Client: How does an antibody grip a site that mixes greasy side chains with scattered charges and ends in glycines, which offer only backbone? My target is the sulfur carrier protein ThiS from Thermococcaceae, and my binder is an Fv.

The target sequence is: MRVKIKLYGDLALNHSPEFELEVREGSDVKELLRELKISVEEHHILVNERKVDESYKLKDGDVLKLLPVVYGG

The starting design is: VH: EVQLVQSGAEVKKPGSSVKVSCKASGGSIRSALISWVRQAPGQGLEWMGGIIPIIGSINYAQKFQGRVTITADESTSTAYMELSSLRSEDTAVYYCARDPILDDEEPYSWGQGTLVTVSS VL: NFMLTQPHSVSESPGKTVTISCTRSSGDVSKYYYYWYQQRPGSAPTTVIYRSNYRSSGVPDRFSGSIDSSSNSASLTISGLKTEDEADYYCQSDDSSLRADVFGGGTKLTVL

Predicted starting complex, target first:
């Protein structure tokens, strides 16, 4: 299944700010973040404009947004 | 275009508290970072803290930790900053600013500023 | 935390180009975003550059932002300088891992 990832803050400078990723059916956000080498504890997770935790099961076409836990802006 | 309108100027005594409001029109505060920044007379800009309502994240500058409270009311599109235990050095213009972090096309907006004067 | 250092003042003639530096005291400058604000006397700031090199709506293309890794600095460049560009300019950056959000000290731009 395909998911779209959008990265915000300093993540956008250290990775591509927006990309698609192929993930296995039944994957959750925790597994996805592990593959991206992104710490769950350092980021807030939004899926389709709703806050989720790392256990959220991804669906085909989901839009995942990762925001810094601490922002200064 | 999002406009931020702040509450009016206030004169306060030392030891009291002030609560400044920041109302957004033409857009939402839910998916934005609302920051509070102050400017003492003749001085530069100083970050106080900020809130991202959609994720419930609130952060304060260490200097103000324990004296500042930042909240948001999404139903009225209004953010608030309350500063307690006021001192004369807290005399400043207080600004809110909106960063539309989830929408690249929206501009960063600033409120008009709220003068808070702390005097005996 | 980290600091952002700006020159206190810069001046240049109309039609010329000015560059205002914003030097980061720690961390690799290229790993963070930088914001630039213009403030005219008696007015609220306005955002001219966001996310290091994007212009806000209505900001002329003679304003540009850049990063210089060799000096560990962000820069605001104003070409074709006009008298209405005379203002205070502030840079800003954050570091979420340090829980820090920092403004530079500000630069007064004088146009002859």

Consultant: Every structure and every effect on binding here comes from computation rather than measurement. Binder residues carry HC or LC for the heavy or light chain, numbered sequentially along each; unprefixed residues are the target's.

At the start, HC CDR2 lies against the target's H44, L46 and Y71, while HC L102 meets Y8 and L67. LC Y33 covers G9 and L13, and LC CDR3 holds the tail at V70, G72 and G73.

Client: For binding to the target, is the HC S57G mutant an upgrade or a downgrade?

Consultant: A predicted downgrade, so the starting design remains the running best. HC S57, in CDR2, rests against H44 and hydrogen-bonds to the V69 backbone. The mutant has no reliable pose. Glycine removes the hydroxyl and loosens the backbone, and either could matter.

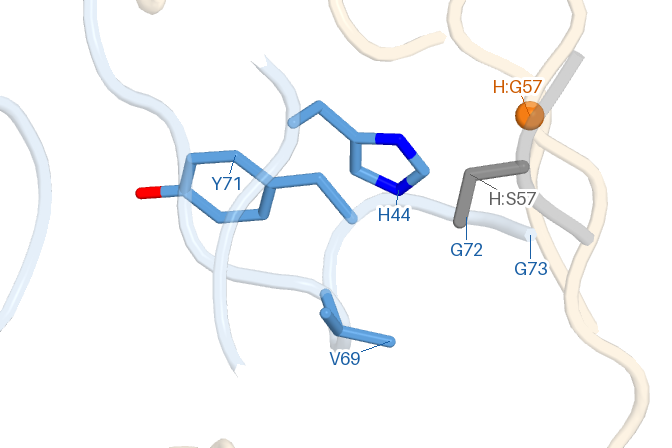
HC S57G near the target's H44, V69 and Y71, with the old side chain gray, the new one orange and target residues blue. Each close-up shows one of several predicted models, with close polar atoms joined by dashes; the description keeps to bonds found in a majority of the models.

Client: Does HC I52M bind less or more avidly than the running best?

Consultant: More avidly, by prediction, and it becomes the running best. Isoleucine at this CDR2 position touches Y71; methionine touches L67 too, probably because it is longer and more flexible. Nearby, HC I55 trades L46 for L67, and HC S57 and HC N59 gain hydrogen bonds to the backbones of G72 and V70, respectively. HC L102 lets go of L67, and LC R99 of V70.

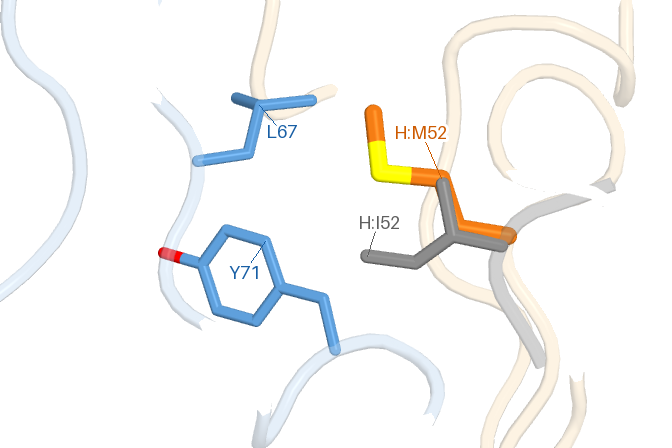
HC I52M beside the target's L67 and Y71.

Client: Explain what LC S97H does to binding.

Consultant: It is predicted to impair binding severely. LC S97, in CDR3, only grazes E42, and the mutant cannot be placed with confidence. A ring may be too bulky here, but that faint contact doesn't explain so large a loss.

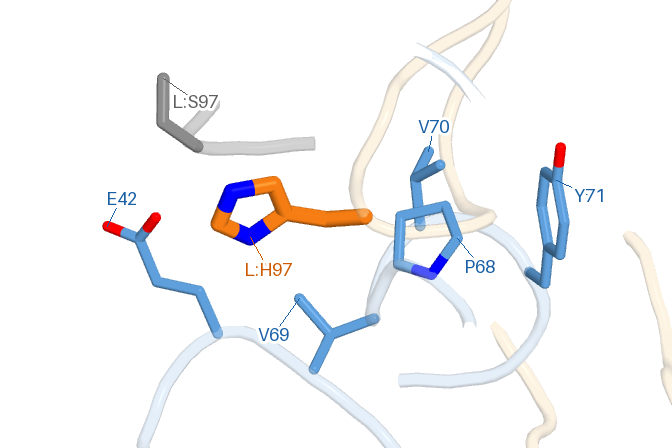
LC S97H laid onto the earlier design's pose, near the target's E42, V69 and V70.

Client: Does HC S57F render the binder less effective?

Consultant: Yes, far less effective in the prediction. In the running best, this serine hydrogen-bonds to the G72 backbone. A phenylalanine side chain cannot do that, and no dependable pose emerges. Since glycine also loses, I infer that the position suits something small and polar.

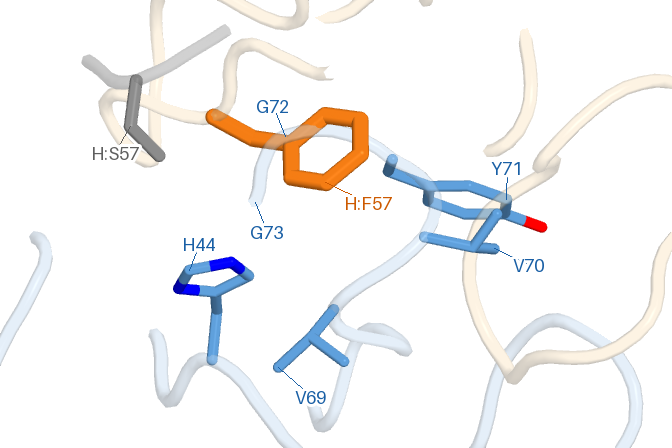
HC S57F laid onto the earlier design's pose, near the target's H44, V69 and G72.

Client: Tell me if LC K31V compromises binding.

Consultant: No, predicted binding is about the same, and the edit is not carried forward. Lysine and valine at this CDR1 position both merely brush D10, L13 and N14, which suggests a peripheral role. LC R99 loses a hydrogen bond to the G73 backbone at no evident cost.

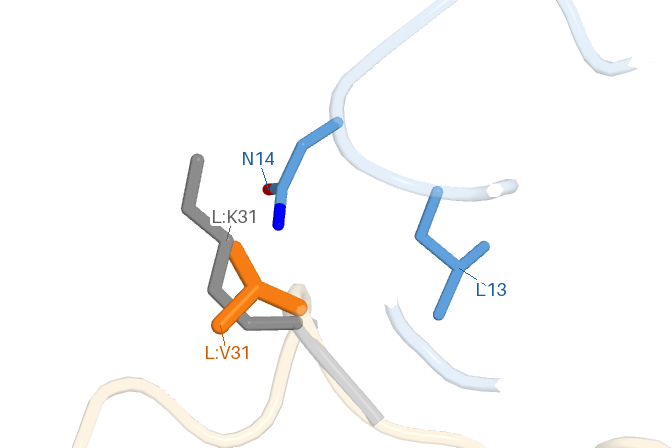
LC K31V beside the target's L13 and N14.

Client: Is HC L102Y an upgrade or a downgrade?

Consultant: A large predicted downgrade. This CDR3 leucine sits against Y8. Tyrosine keeps that contact, reaches K65 and hydrogen-bonds to E49, while HC I55 regains L46. However, HC M52 loses L67, HC I101 loses Y71, and the LC S96 backbone loses its hydrogen bond to D10. The local gains seem to come at the expense of packing elsewhere.

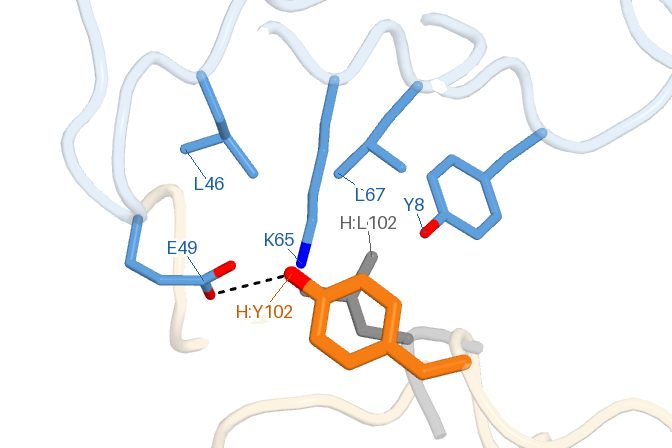
HC L102Y among the target's Y8, E49 and K65.

Client: Does HC N59K bind less or more avidly than the running best?

Consultant: Far less avidly, as modelled. HC N59, in CDR2, hydrogen-bonds to the V70 backbone and lies against G72. With lysine, the pose is uncertain. A short amide can both donate and accept hydrogen bonds, which probably suits bare backbone better than a long, charged chain does.

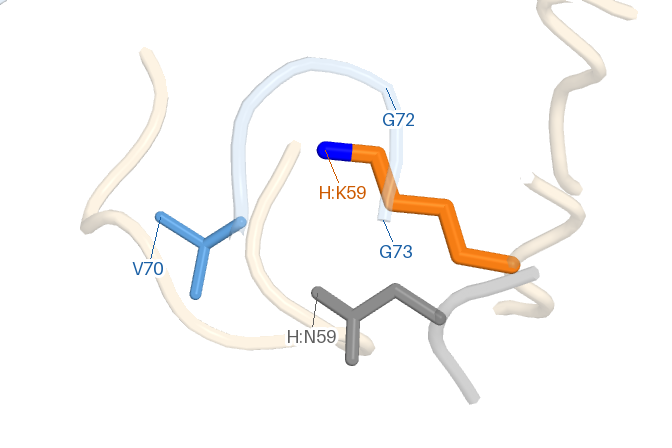
HC N59K beside the target's V70, G72 and G73.

Client: What does HC I101M do to binding?

Consultant: It sharply impairs predicted binding. This CDR3 isoleucine presses on Y71, whereas methionine only skims Y8 and L67. The hydrogen bonds from the LC S96 backbone to D10 and from LC R99 to G73 also disappear. Both side chains are hydrophobic, so the branched shape appears to matter.

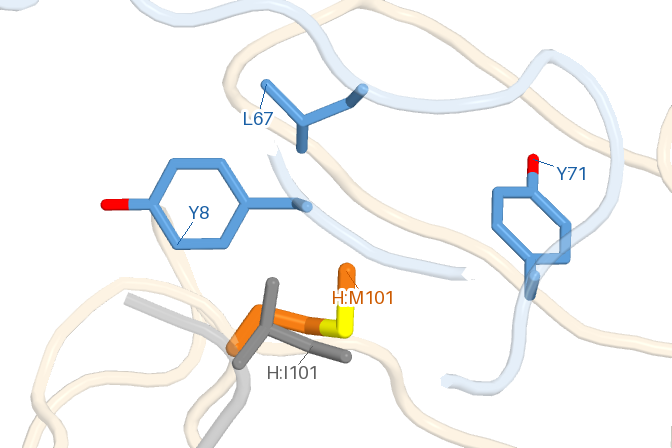
HC I101M near the target's Y8, L67 and Y71.

Client: Does LC Y33R make the binder less effective?

Consultant: Yes, it is expected to be much less effective. The CDR1 tyrosine lies over G9 and L13, and the arginine mutant yields no trustworthy pose. A flat ring can settle close to glycine and cover leucine, where a flexible, charged side chain is likely a poor substitute.

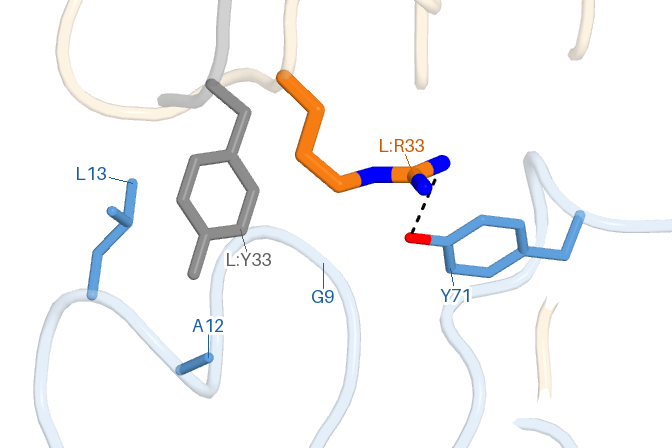
LC Y33R near the target's G9, A12 and L13.

Client: Tell me if HC I55P compromises binding.

Consultant: Yes, predicted binding is badly compromised. HC I55 nestles against H44, L67 and Y71, and its backbone hydrogen-bonds to K51. The mutant has no convincing placement. Proline has less reach, lacks a backbone NH and constrains the loop, so it could disturb both kinds of contact.

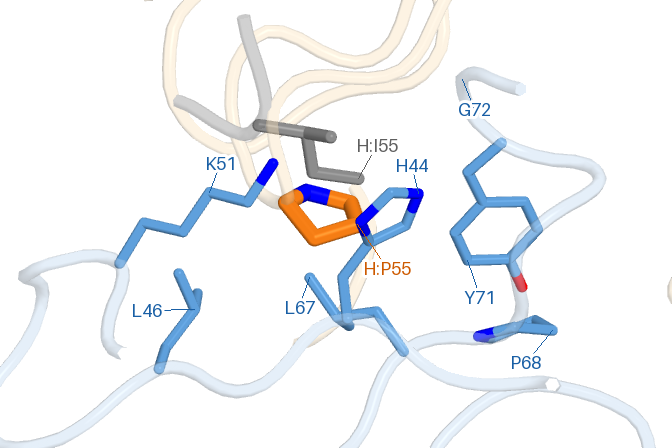
HC I55P laid onto the earlier design's pose, near the target's H44, K51, L67 and Y71.

Client: Is HC L102R an upgrade or a downgrade?

Consultant: A steep downgrade, by prediction. Leucine offers Y8 a nonpolar surface, while arginine leaves the pose unresolved. It may be costly to bring a positive charge into this largely hydrophobic patch, close to the target's K65.

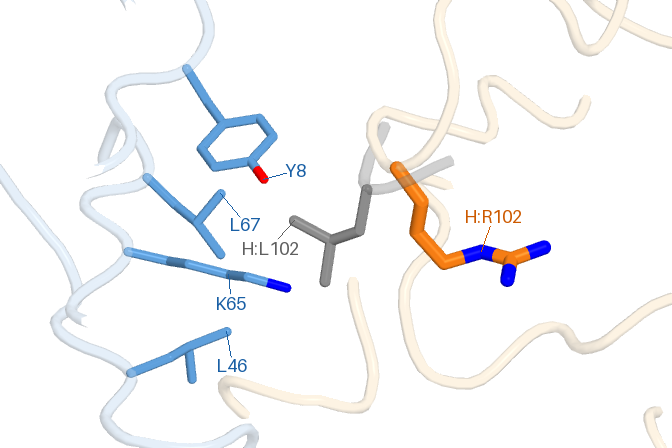
HC L102R laid onto the earlier design's pose, near the target's Y8, L46, K65 and L67.

Client: Does LC D101Q bind less or more avidly than the running best?

Consultant: Far more avidly, as computed, so it joins HC I52M in the running best. Although this CDR3 aspartate contacts G73 in the starting design, it has no stable target contact by now, and neither does glutamine.

The effect looks indirect. HC N59 gains hydrogen bonds to the V69 and G73 backbones, and LC Y32 settles against D10. LC D95 no longer sits close to the like-charged D10, though LC S96 gives up its hydrogen bonding to that residue. Removing a negative charge may help this acidic loop sit near D10 and the target's C-terminus.

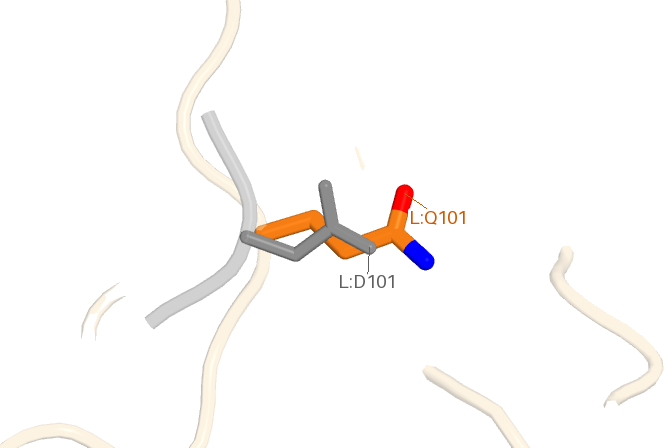
LC D101Q, with no target residue close enough to be drawn.

Client: Explain what HC M52I does to binding.

Consultant: It greatly impairs modelled binding, so methionine stays. Restoring the original isoleucine removes the side chain that spans L67 and Y71, and no reliable pose remains. Methionine's reach apparently still matters with LC Q101 present.

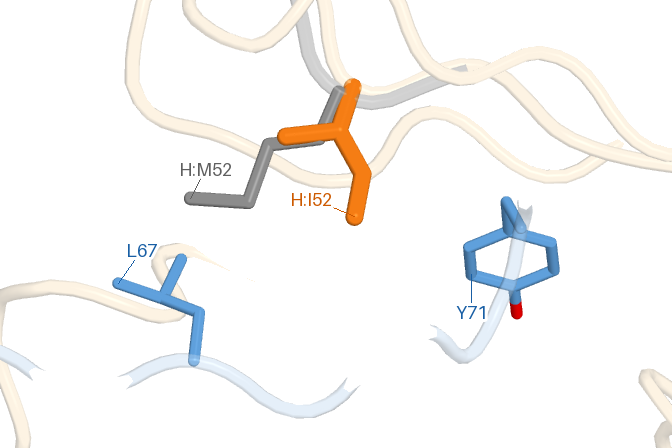
HC M52I beside the target's L67 and Y71.

Client: Does HC I55Y render the binder less effective?

Consultant: Yes, far less, according to the prediction. Tyrosine keeps H44 and L67 and leans on L46 and K51, but loses Y71 and the backbone hydrogen bond to K51. The pose shifts: HC S57 hydrogen-bonds to H44, LC Y35 meets G72, and HC N59 touches V70 instead of hydrogen-bonding to it. HC M52 comes off Y71, and HC I54 off L46. The larger ring seems to push its neighbors out of register.

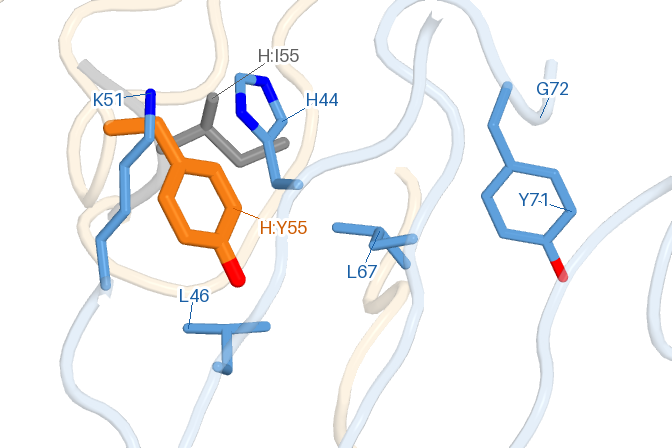
HC I55Y among the target's H44, L46, K51, L67 and Y71.

Client: Tell me if HC M52L compromises binding.

Consultant: Yes, the predicted loss is large. Where methionine engages L67 and Y71, leucine scarcely reaches L67. HC L102 picks up L67, but HC I55 loses Y71, HC N59 its bond to G73, and LC Y32 its contact with D10. With isoleucine also worse, a long, unbranched chain looks like the better fit.

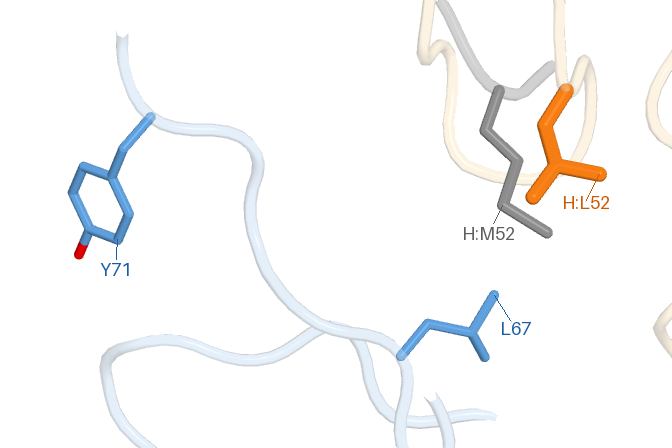
HC M52L beside the target's L67 and Y71.

Client: Is HC L102F an upgrade or a downgrade?

Consultant: Neither; it is a predicted sideways move, and leucine stays. Phenylalanine keeps Y8 and adds L46, K65 and L67, while HC I101 also gains Y8, so more contact need not mean a better design. Since tyrosine and arginine fare far worse, this position seems to tolerate bulk provided it is nonpolar.

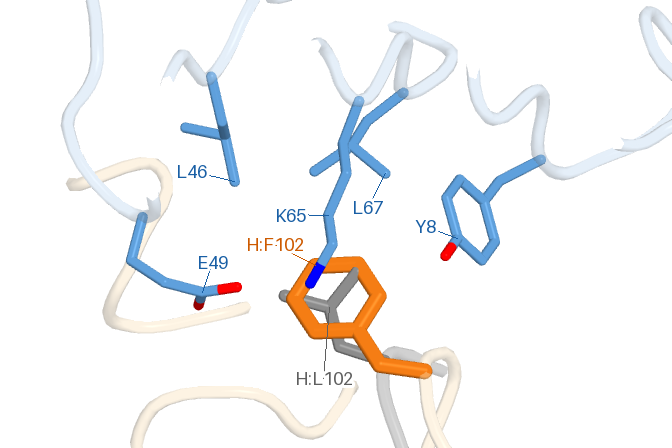
HC L102F among the target's Y8, L46, K65 and L67.

Client: Which design is best overall?

Consultant: HC I52M + LC D101Q. It is predicted to bind far better than the start, and its interface is modelled with confidence.

Its sequence is: VH: EVQLVQSGAEVKKPGSSVKVSCKASGGSIRSALISWVRQAPGQGLEWMGGIMPIIGSINYAQKFQGRVTITADESTSTAYMELSSLRSEDTAVYYCARDPILDDEEPYSWGQGTLVTVSS VL: NFMLTQPHSVSESPGKTVTISCTRSSGDVSKYYYYWYQQRPGSAPTTVIYRSNYRSSGVPDRFSGSIDSSSNSASLTISGLKTEDEADYYCQSDDSSLRAQVFGGGTKLTVL

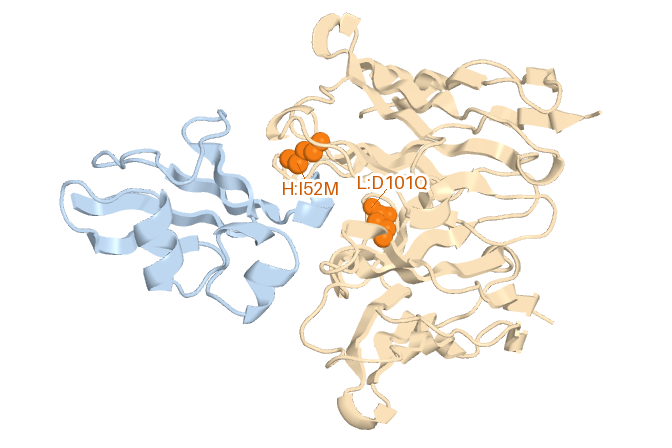
The whole final complex, with the target pale blue, the binder pale orange and the side chains of HC I52M + LC D101Q as orange spheres.

Client: What does this target want from a binder?

Consultant: The predictions favor closely fitted hydrophobic side chains around the target's L67 and Y71: flexible methionine at HC 52, and branched isoleucine at HC 55 and HC 101. They favor leucine or phenylalanine at HC 102 against Y8, and tyrosine at LC 33 over G9 and L13.

Along the tail, they favor hydrogen bonds to backbone, chiefly from the amide of HC N59, with LC R99 also reaching G73. Serine fares better than the replacements tried at HC 57 and LC 97, and neutral glutamine beats aspartate at LC 101 even without a steady contact of its own.

They argue against tyrosine or arginine at HC 102, long positive side chains at HC 59 or LC 33, and proline or tyrosine at HC 55. They also discourage treating hydrophobic residues as interchangeable: the same isoleucine-to-methionine edit is predicted to help at HC 52 and to hurt badly at HC 101.